Mutating a minibinder against an Albimonas receiver domain

The starting design is an 87-residue helical minibinder that rests its second and third helices on the target, a response regulator receiver domain-containing protein from Albimonas.

Target sequence: MTPIPLIALVDDDAPFLRAMESLMRALGWRAEGFSSAEGFLGSTARTEAACIVSDVQMPGMGGMELMRRLAAEGGGAPVILVTARTEARLDEEARAGGALCLLRKPVEPQALIDCVSRALDAA

Starting design: MSARELYRRIRRLQRLIRRLIERNPYIDDSLADFFDYAIREFRRALRRARRRGDGEDEAARELRRYLRAFLSFYEIVQRLIERARRQ

Predicted structure:
């Protein structure tokens, strides 16, 4: 019997964070939001989350660096990156860094759901 | 399609989604909360675009992204309602 997976959401935009938590919960998943990568790394969600959705650009540690830190420590959950930036090369950077998906804002809800589902299946 | 036409289509879709949610009050309040955020973010994005002075092509491109996002949400709401009706 598998417990309901926890989706960790990391973004310094509090309204966006709350909205994503709401969407995940409406779909039947547990969700926990963190306003910074550092806050996430200092929490029990670091080891509990089945999937991590992180903004790329944040004050302090950004999502790419967060992903690198988790990869270096081993055993991290799949990472989905979200960004308002439009530079095409970010797709390659995200893939090279090991991100499962890179999604552009405004996030299409189904695209996020598909990526989260893939992350949960891979675990 | 022009930016003006895209804007009108987005607004019609938002009204359809609102009515669909309102007709199904047993749907989780979280879904309505997400929708309210999405509408506010759309309005903020329009204000930013006006401040930047976006041209027709850039405005239309941005509006197409929002139209796709609201269409995606509409389909999710329809599926959740259908699932709830089977119970």
């Amino acid at each position: 019997m598998t417990p309901i997976p926890l989706i960790a959401l990391v973004d310094d935009d509090a309204p966006f964070l709350r909205a994503m938590e709401s969407l995940m919960r409406a779909l039947g998943w547990r969700a926990e939001g963190f306003s910074s990568a550092e806050g996430f790394l200092g929490s029990t969600a670091r080891t509990e989350a089945a999937c991590i959705v992180s903004d790329v650009q944040m004050p302090g540690m950004g999502g790419m660096e967060l992903m690198r830190r988790l990869a270096a420590e081993g055993g991290g959950a799949p990472v989905i990156l979200v960004t308002a930036r439009t530079e095409a090369r970010l797709d390659e950077e995200a893939r090279a860094g090991g991100a499962l998906c890179l999604l552009r804002k405004p996030v299409e809800p189904q695209a996020l759901i598909d990526c989260v589902s893939r992350a949960l299946d891979a675990a | 399609m022009s930016a003006r036409e895209l804007y009108r289509r987005i607004r019609r879709l938002q009204r359809l989604i609102r009515r669909l949610i309102e007709r199904n009050p047993y749907i989780d309040d979280s879904l309505a909360d997400f929708f309210d955020y999405a509408i506010r973010e759309f309005r903020r994005a329009l204000r930013r675009a006006r401040r930047r002075g976006d041209g027709e092509d850039e405005a239309a491109r941005e509006l197409r992204r929002y139209l796709r996002a609201f269409l995606s949400f509409y389909e999710i709401v329809q599926r959740l309602i259908e699932r709830a009706r089977r119970q």

On binder helix 2, F34 lies against the target's A19, M20, L23 and P109, and Y37 against its P15, F16 and A19. Binder helix 3 follows the target's P106–E108 loop and the helix beyond it. All structures and binding outcomes here are computed, and none has been tested experimentally. Mutations always name binder residues, and each design is compared with the template, the best design so far.

The Y66A, A69P, I76M variant is predicted to perform far worse against the target than the template. No reliable pose emerges. Y66 had covered the target's P106, and I76 its P109, Q110 and I113. Proline at 69 probably disrupts helix 3, though the effects cannot be separated.

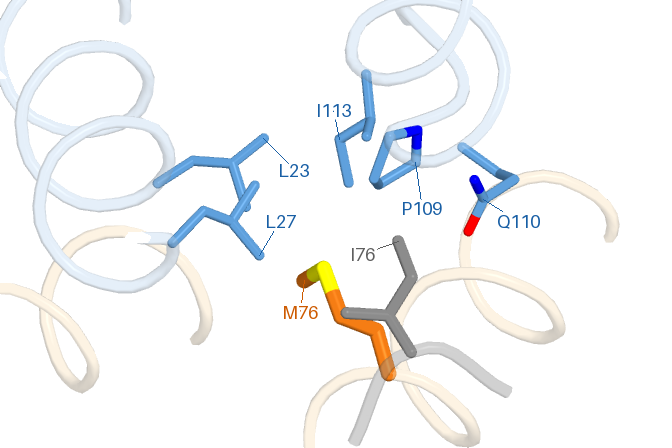
I76M near target P109, Q110 and I113, with the old side chain gray, the new one orange and target residues blue. Each close-up shows one of several predicted models, with close polar atoms joined by dashes; the text follows the consensus of the predictions, so the two can differ.

Against the template, D33V, A49I and I76L are predicted to make a better binder. V33 settles against the target's S22, which aspartate only grazed, while I49 stays off the interface. L76 keeps target I113 and trades P109 and Q110 for L27, and binder A69 now rests on P106. Better nonpolar packing may explain the gain. This design becomes the template.

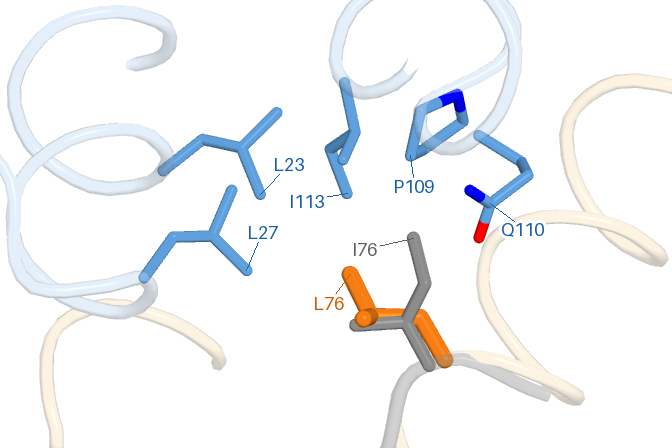
I76L with target L23, L27, P109, Q110 and I113.

With E22R, F34W, D54L and E62I, the modelled hold on the target is about the same. The larger W34 keeps the phenylalanine's contacts and adds target V107, while the other positions make no lasting contact. The pocket appears to accommodate tryptophan, but the template stays.

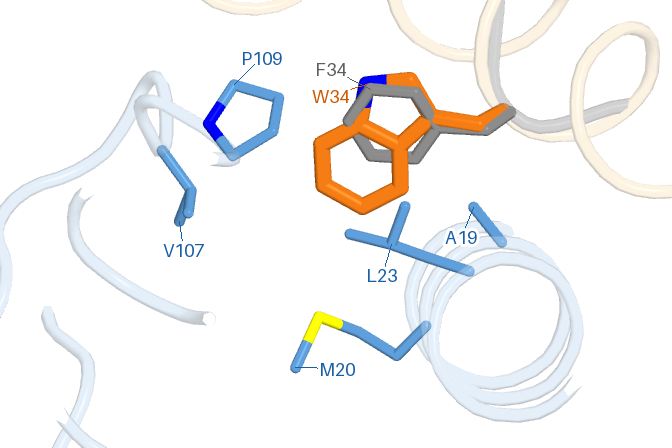
F34W with target A19, M20, L23, V107 and P109.

The Y66W, R68K, F73V, R79L variant is predicted to perform worse than the template. W66 and V73 still meet the target's P106 and P109, respectively. However, K68 loses arginine's salt bridge to target E108, and L79 cannot hydrogen-bond to Q110. These polar losses may contribute, as may the smaller side chain at 73.

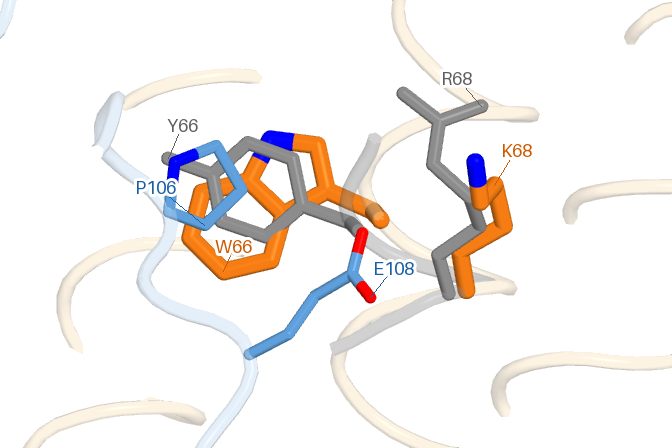
R68K and Y66W with target P106 and E108.

D28E, V33I, F73L and L76K are predicted to leave a far poorer binder. The model cannot place it with confidence. L76 had lain against the target's L27 and I113, a greasy patch that probably suits lysine poorly, and the aromatic ring over P109 is also gone.

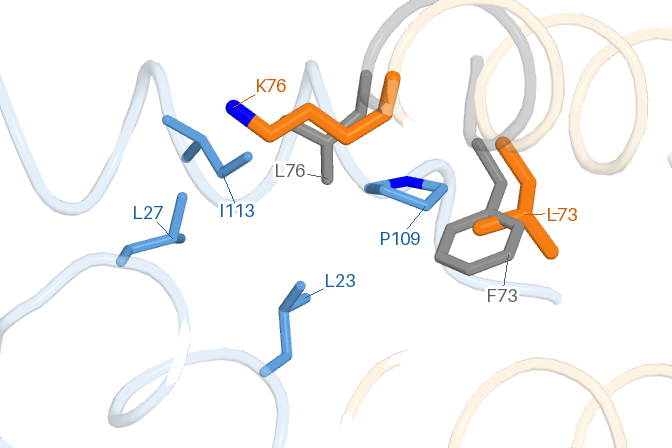
L76K and F73L with target L23, L27, P109 and I113.

With D28E, S72L, F73L and R79E, the computed hold loosens sharply. There is no dependable pose. S72 had hydrogen-bonded to the backbone of target Q110, which a leucine side chain cannot do, and R79E brings negative charge to the vicinity of target E108. Any of the mutations could contribute.

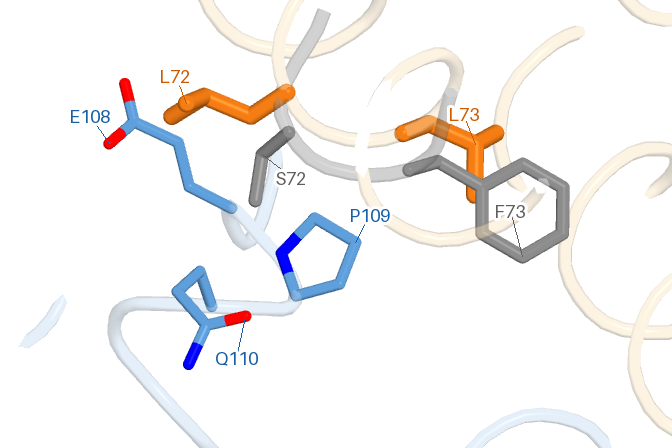
S72L and F73L with target E108, P109 and Q110.

The S30L, F34W, Y66H variant is predicted to perform on par with the template. L30 adds the target's R25 to the S22 and A26 that serine touched, W34 again reaches V107, and H66 keeps a ring against P106. The extra contact brings no net gain, and nothing is carried forward.

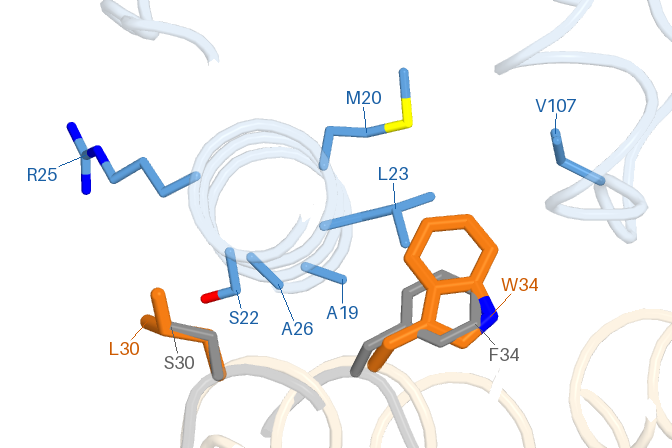
F34W and S30L with target A19, M20, S22, L23, R25, A26 and V107.

F73L, L76M and R79L are predicted to make a much poorer binder than the template. L73 still touches the target's P109, M76 shifts from L27 to L23 and P109 while keeping I113, and L79 gives up the hydrogen bond to Q110. The contacts alone hardly explain so large a drop, though leucine may fit P109 less well than a flat ring.

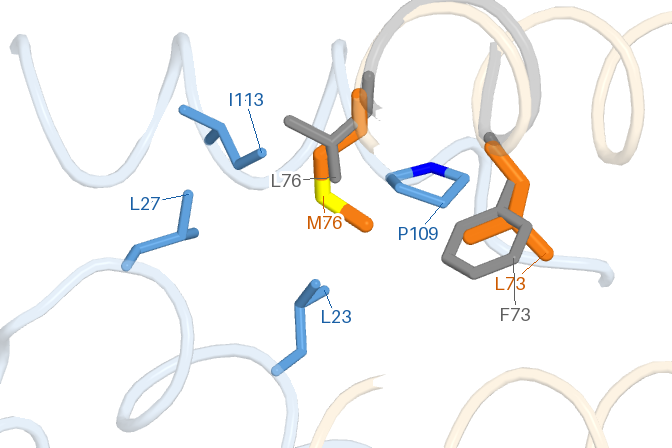
L76M and F73L with target L23, L27, P109 and I113.

With S30N, Y66E and F73I, the predicted hold loosens greatly. N30 exchanges target A26 for R25, E66 leaves P106, and I73 leaves P109. The binder shifts, bringing its R9 and R12 to the target's loop, while its F34, Y37 and R65 lose A19, P15 and P106, respectively. The rings at 66 and 73 may have helped fix the original orientation.

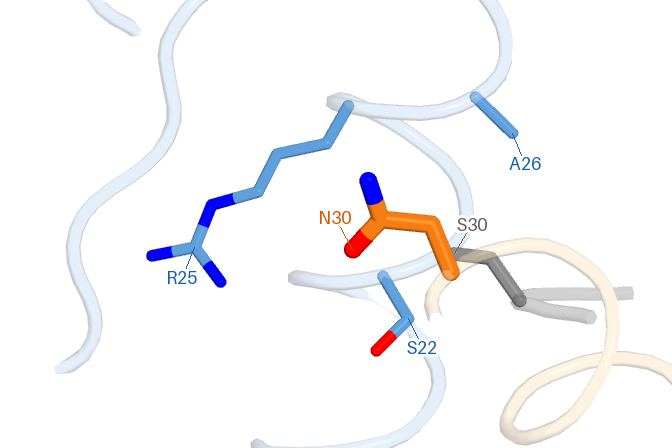
S30N with target S22, R25 and A26.

The V33P, R68K, A69G, L76M variant is predicted to perform far worse than the template. No trustworthy complex forms. V33 had rested on the target's S22, and A69 on its P106 and E108. Proline and glycine both tend to destabilize helices, so both binding helices may suffer.

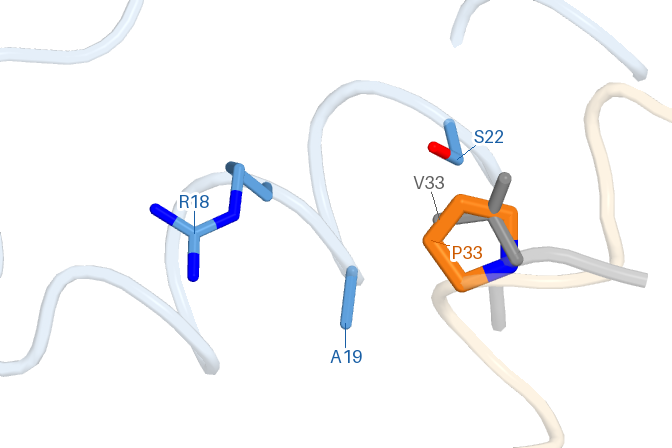
V33P with target R18, A19 and S22.

Against the template, I21F, F34W, R65A and Y66H are predicted to yield a better binder. W34 adds target V107, A65 and H66 both retain P106, and binder S72 gains P109. F21 lies off the interface. F34W and Y66H gave no gain alongside S30L, so the difference may come from I21F, R65A or keeping S30; the contacts do not say which. This design becomes the template.

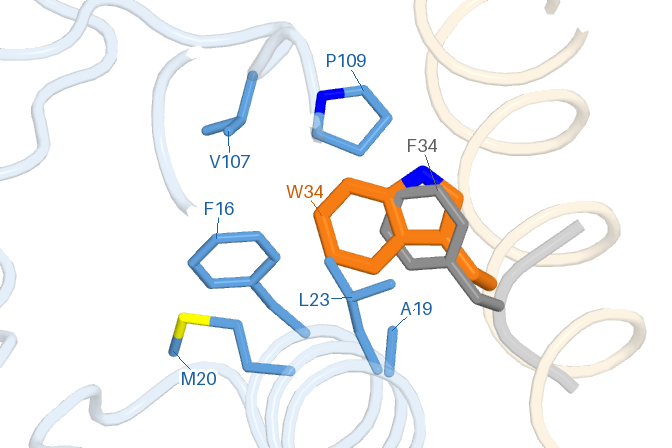
F34W with target F16, A19, M20, L23, V107 and P109.

With R44K, A65L, A69Y and S72D, the modelled hold loosens drastically. The binder finds no convincing placement. The small A65 and A69 had sat against the target's P106, where larger groups may not fit, and D72 puts an acid beside target E108.

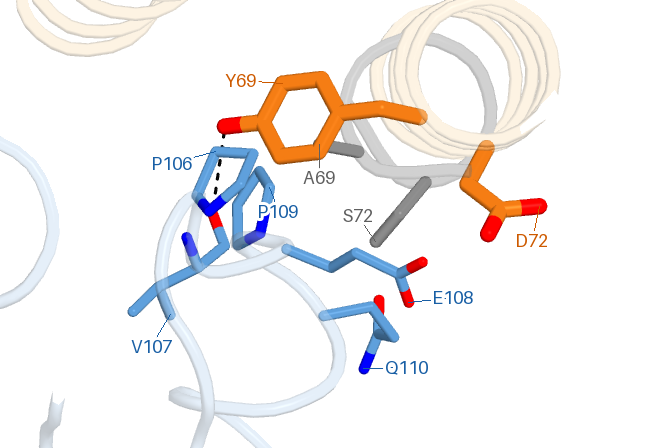
A69Y and S72D with target P106, V107, E108, P109 and Q110.

The V33I, Y37W, S72D, L76R variant is predicted to perform far below the template. Its pose is unresolved. Tryptophan may crowd the target's P15, F16 and A19, where Y37 lay, and charges replace both the serine by E108 and the leucine on I113.

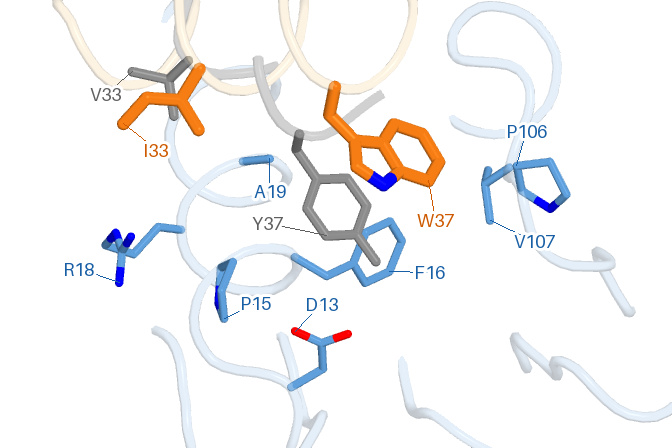
Y37W and V33I with target D13, P15, F16, R18, A19, P106 and V107.

R64E, R79L and L80F are predicted to leave binding essentially unchanged. F80 newly reaches the target's A26 and L27, and binder L76 gains P109. Meanwhile L79 loses the hydrogen bond to Q110, binder L31 leaves A26, and E64 stays clear of the target. That hydrogen bond thus looks dispensable, or at least replaceable by packing. The template stays.

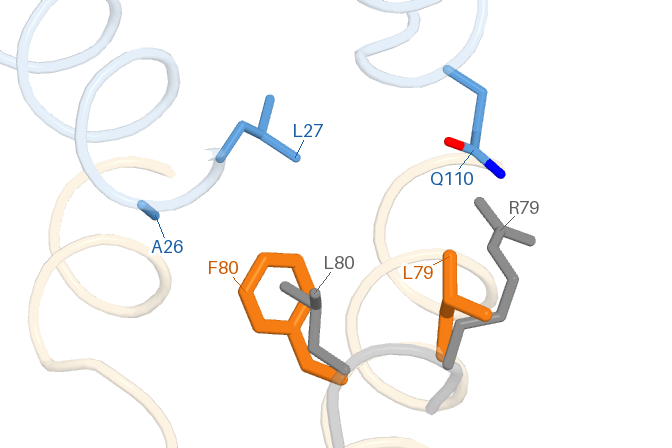
L80F and R79L with target A26, L27 and Q110.

With W34F, Y37H, A69E and L76P, the computed hold becomes much looser. No credible pose remains. Phenylalanine at 34 served in earlier templates, so likelier causes are proline in helix 3, glutamate against the target's P106, or a smaller, more polar ring on its P15 and F16.

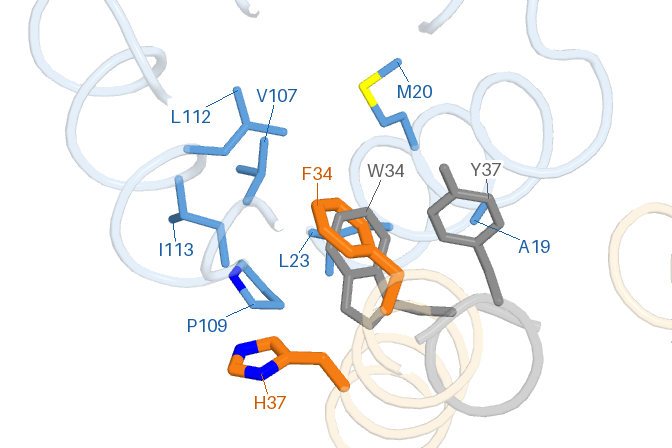
W34F and Y37H with target A19, M20, L23, V107, P109, L112 and I113.

The Y37W, A69W, S72I, R79T variant is predicted to perform far worse than the template. Its placement is uncertain. Added bulk at 37, 69 and 72 may hold the binder away from the target, and I72 lacks the hydroxyl that bonded to the target's Q110 backbone.

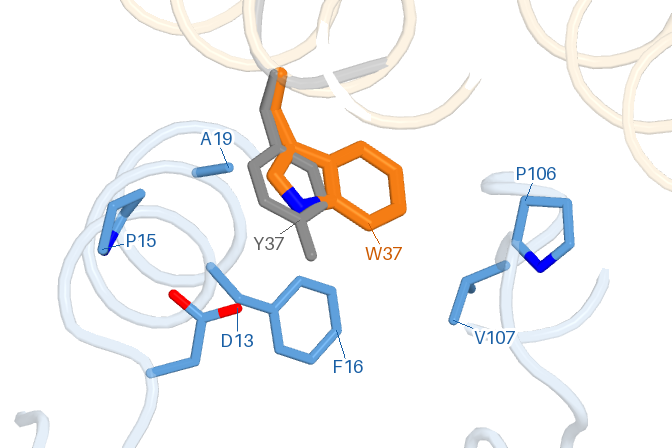
Y37W, laid onto the template's pose, with target D13, P15, F16, A19, P106 and V107.

The best design overall carries D33V, A49I and I76L together with I21F, F34W, R65A and Y66H. It is predicted to bind better than the start, with a confidently modelled interface.

Final design: MSARELYRRIRRLQRLIRRLFERNPYIDDSLAVWFDYAIREFRRALRRIRRRGDGEDEAARELRAHLRAFLSFYELVQRLIERARRQ

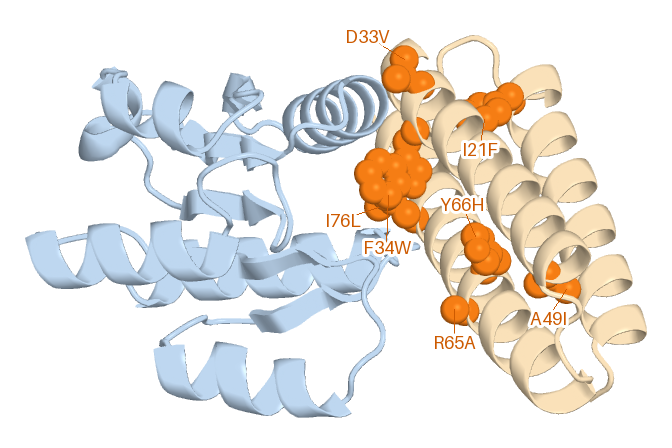
The final complex, with the target pale blue, the binder pale orange and side chains that differ from the start as orange spheres.

The predictions favor a binder that covers this target's nonpolar patch with aromatic rings: tryptophan or phenylalanine at 34 over A19, M20 and L23, tyrosine at 37 over P15 and F16, phenylalanine at 73 on P109, and histidine or tyrosine at 66 on P106. They also favor valine at 33 against S22, leucine at 76 against I113, a small residue at 69 against the loop, serine at 72 for the Q110 backbone, and arginine at 68 near E108. Alanine suffices at 65, and positions 30 and 79 allow some variation. Since mutations always came in groups, each preference is an inference. The changes to avoid, on these predictions, are proline or glycine in the binding helices, bulk or negative charge at 69 and 72, charge at 76, and loss of the ring at 73.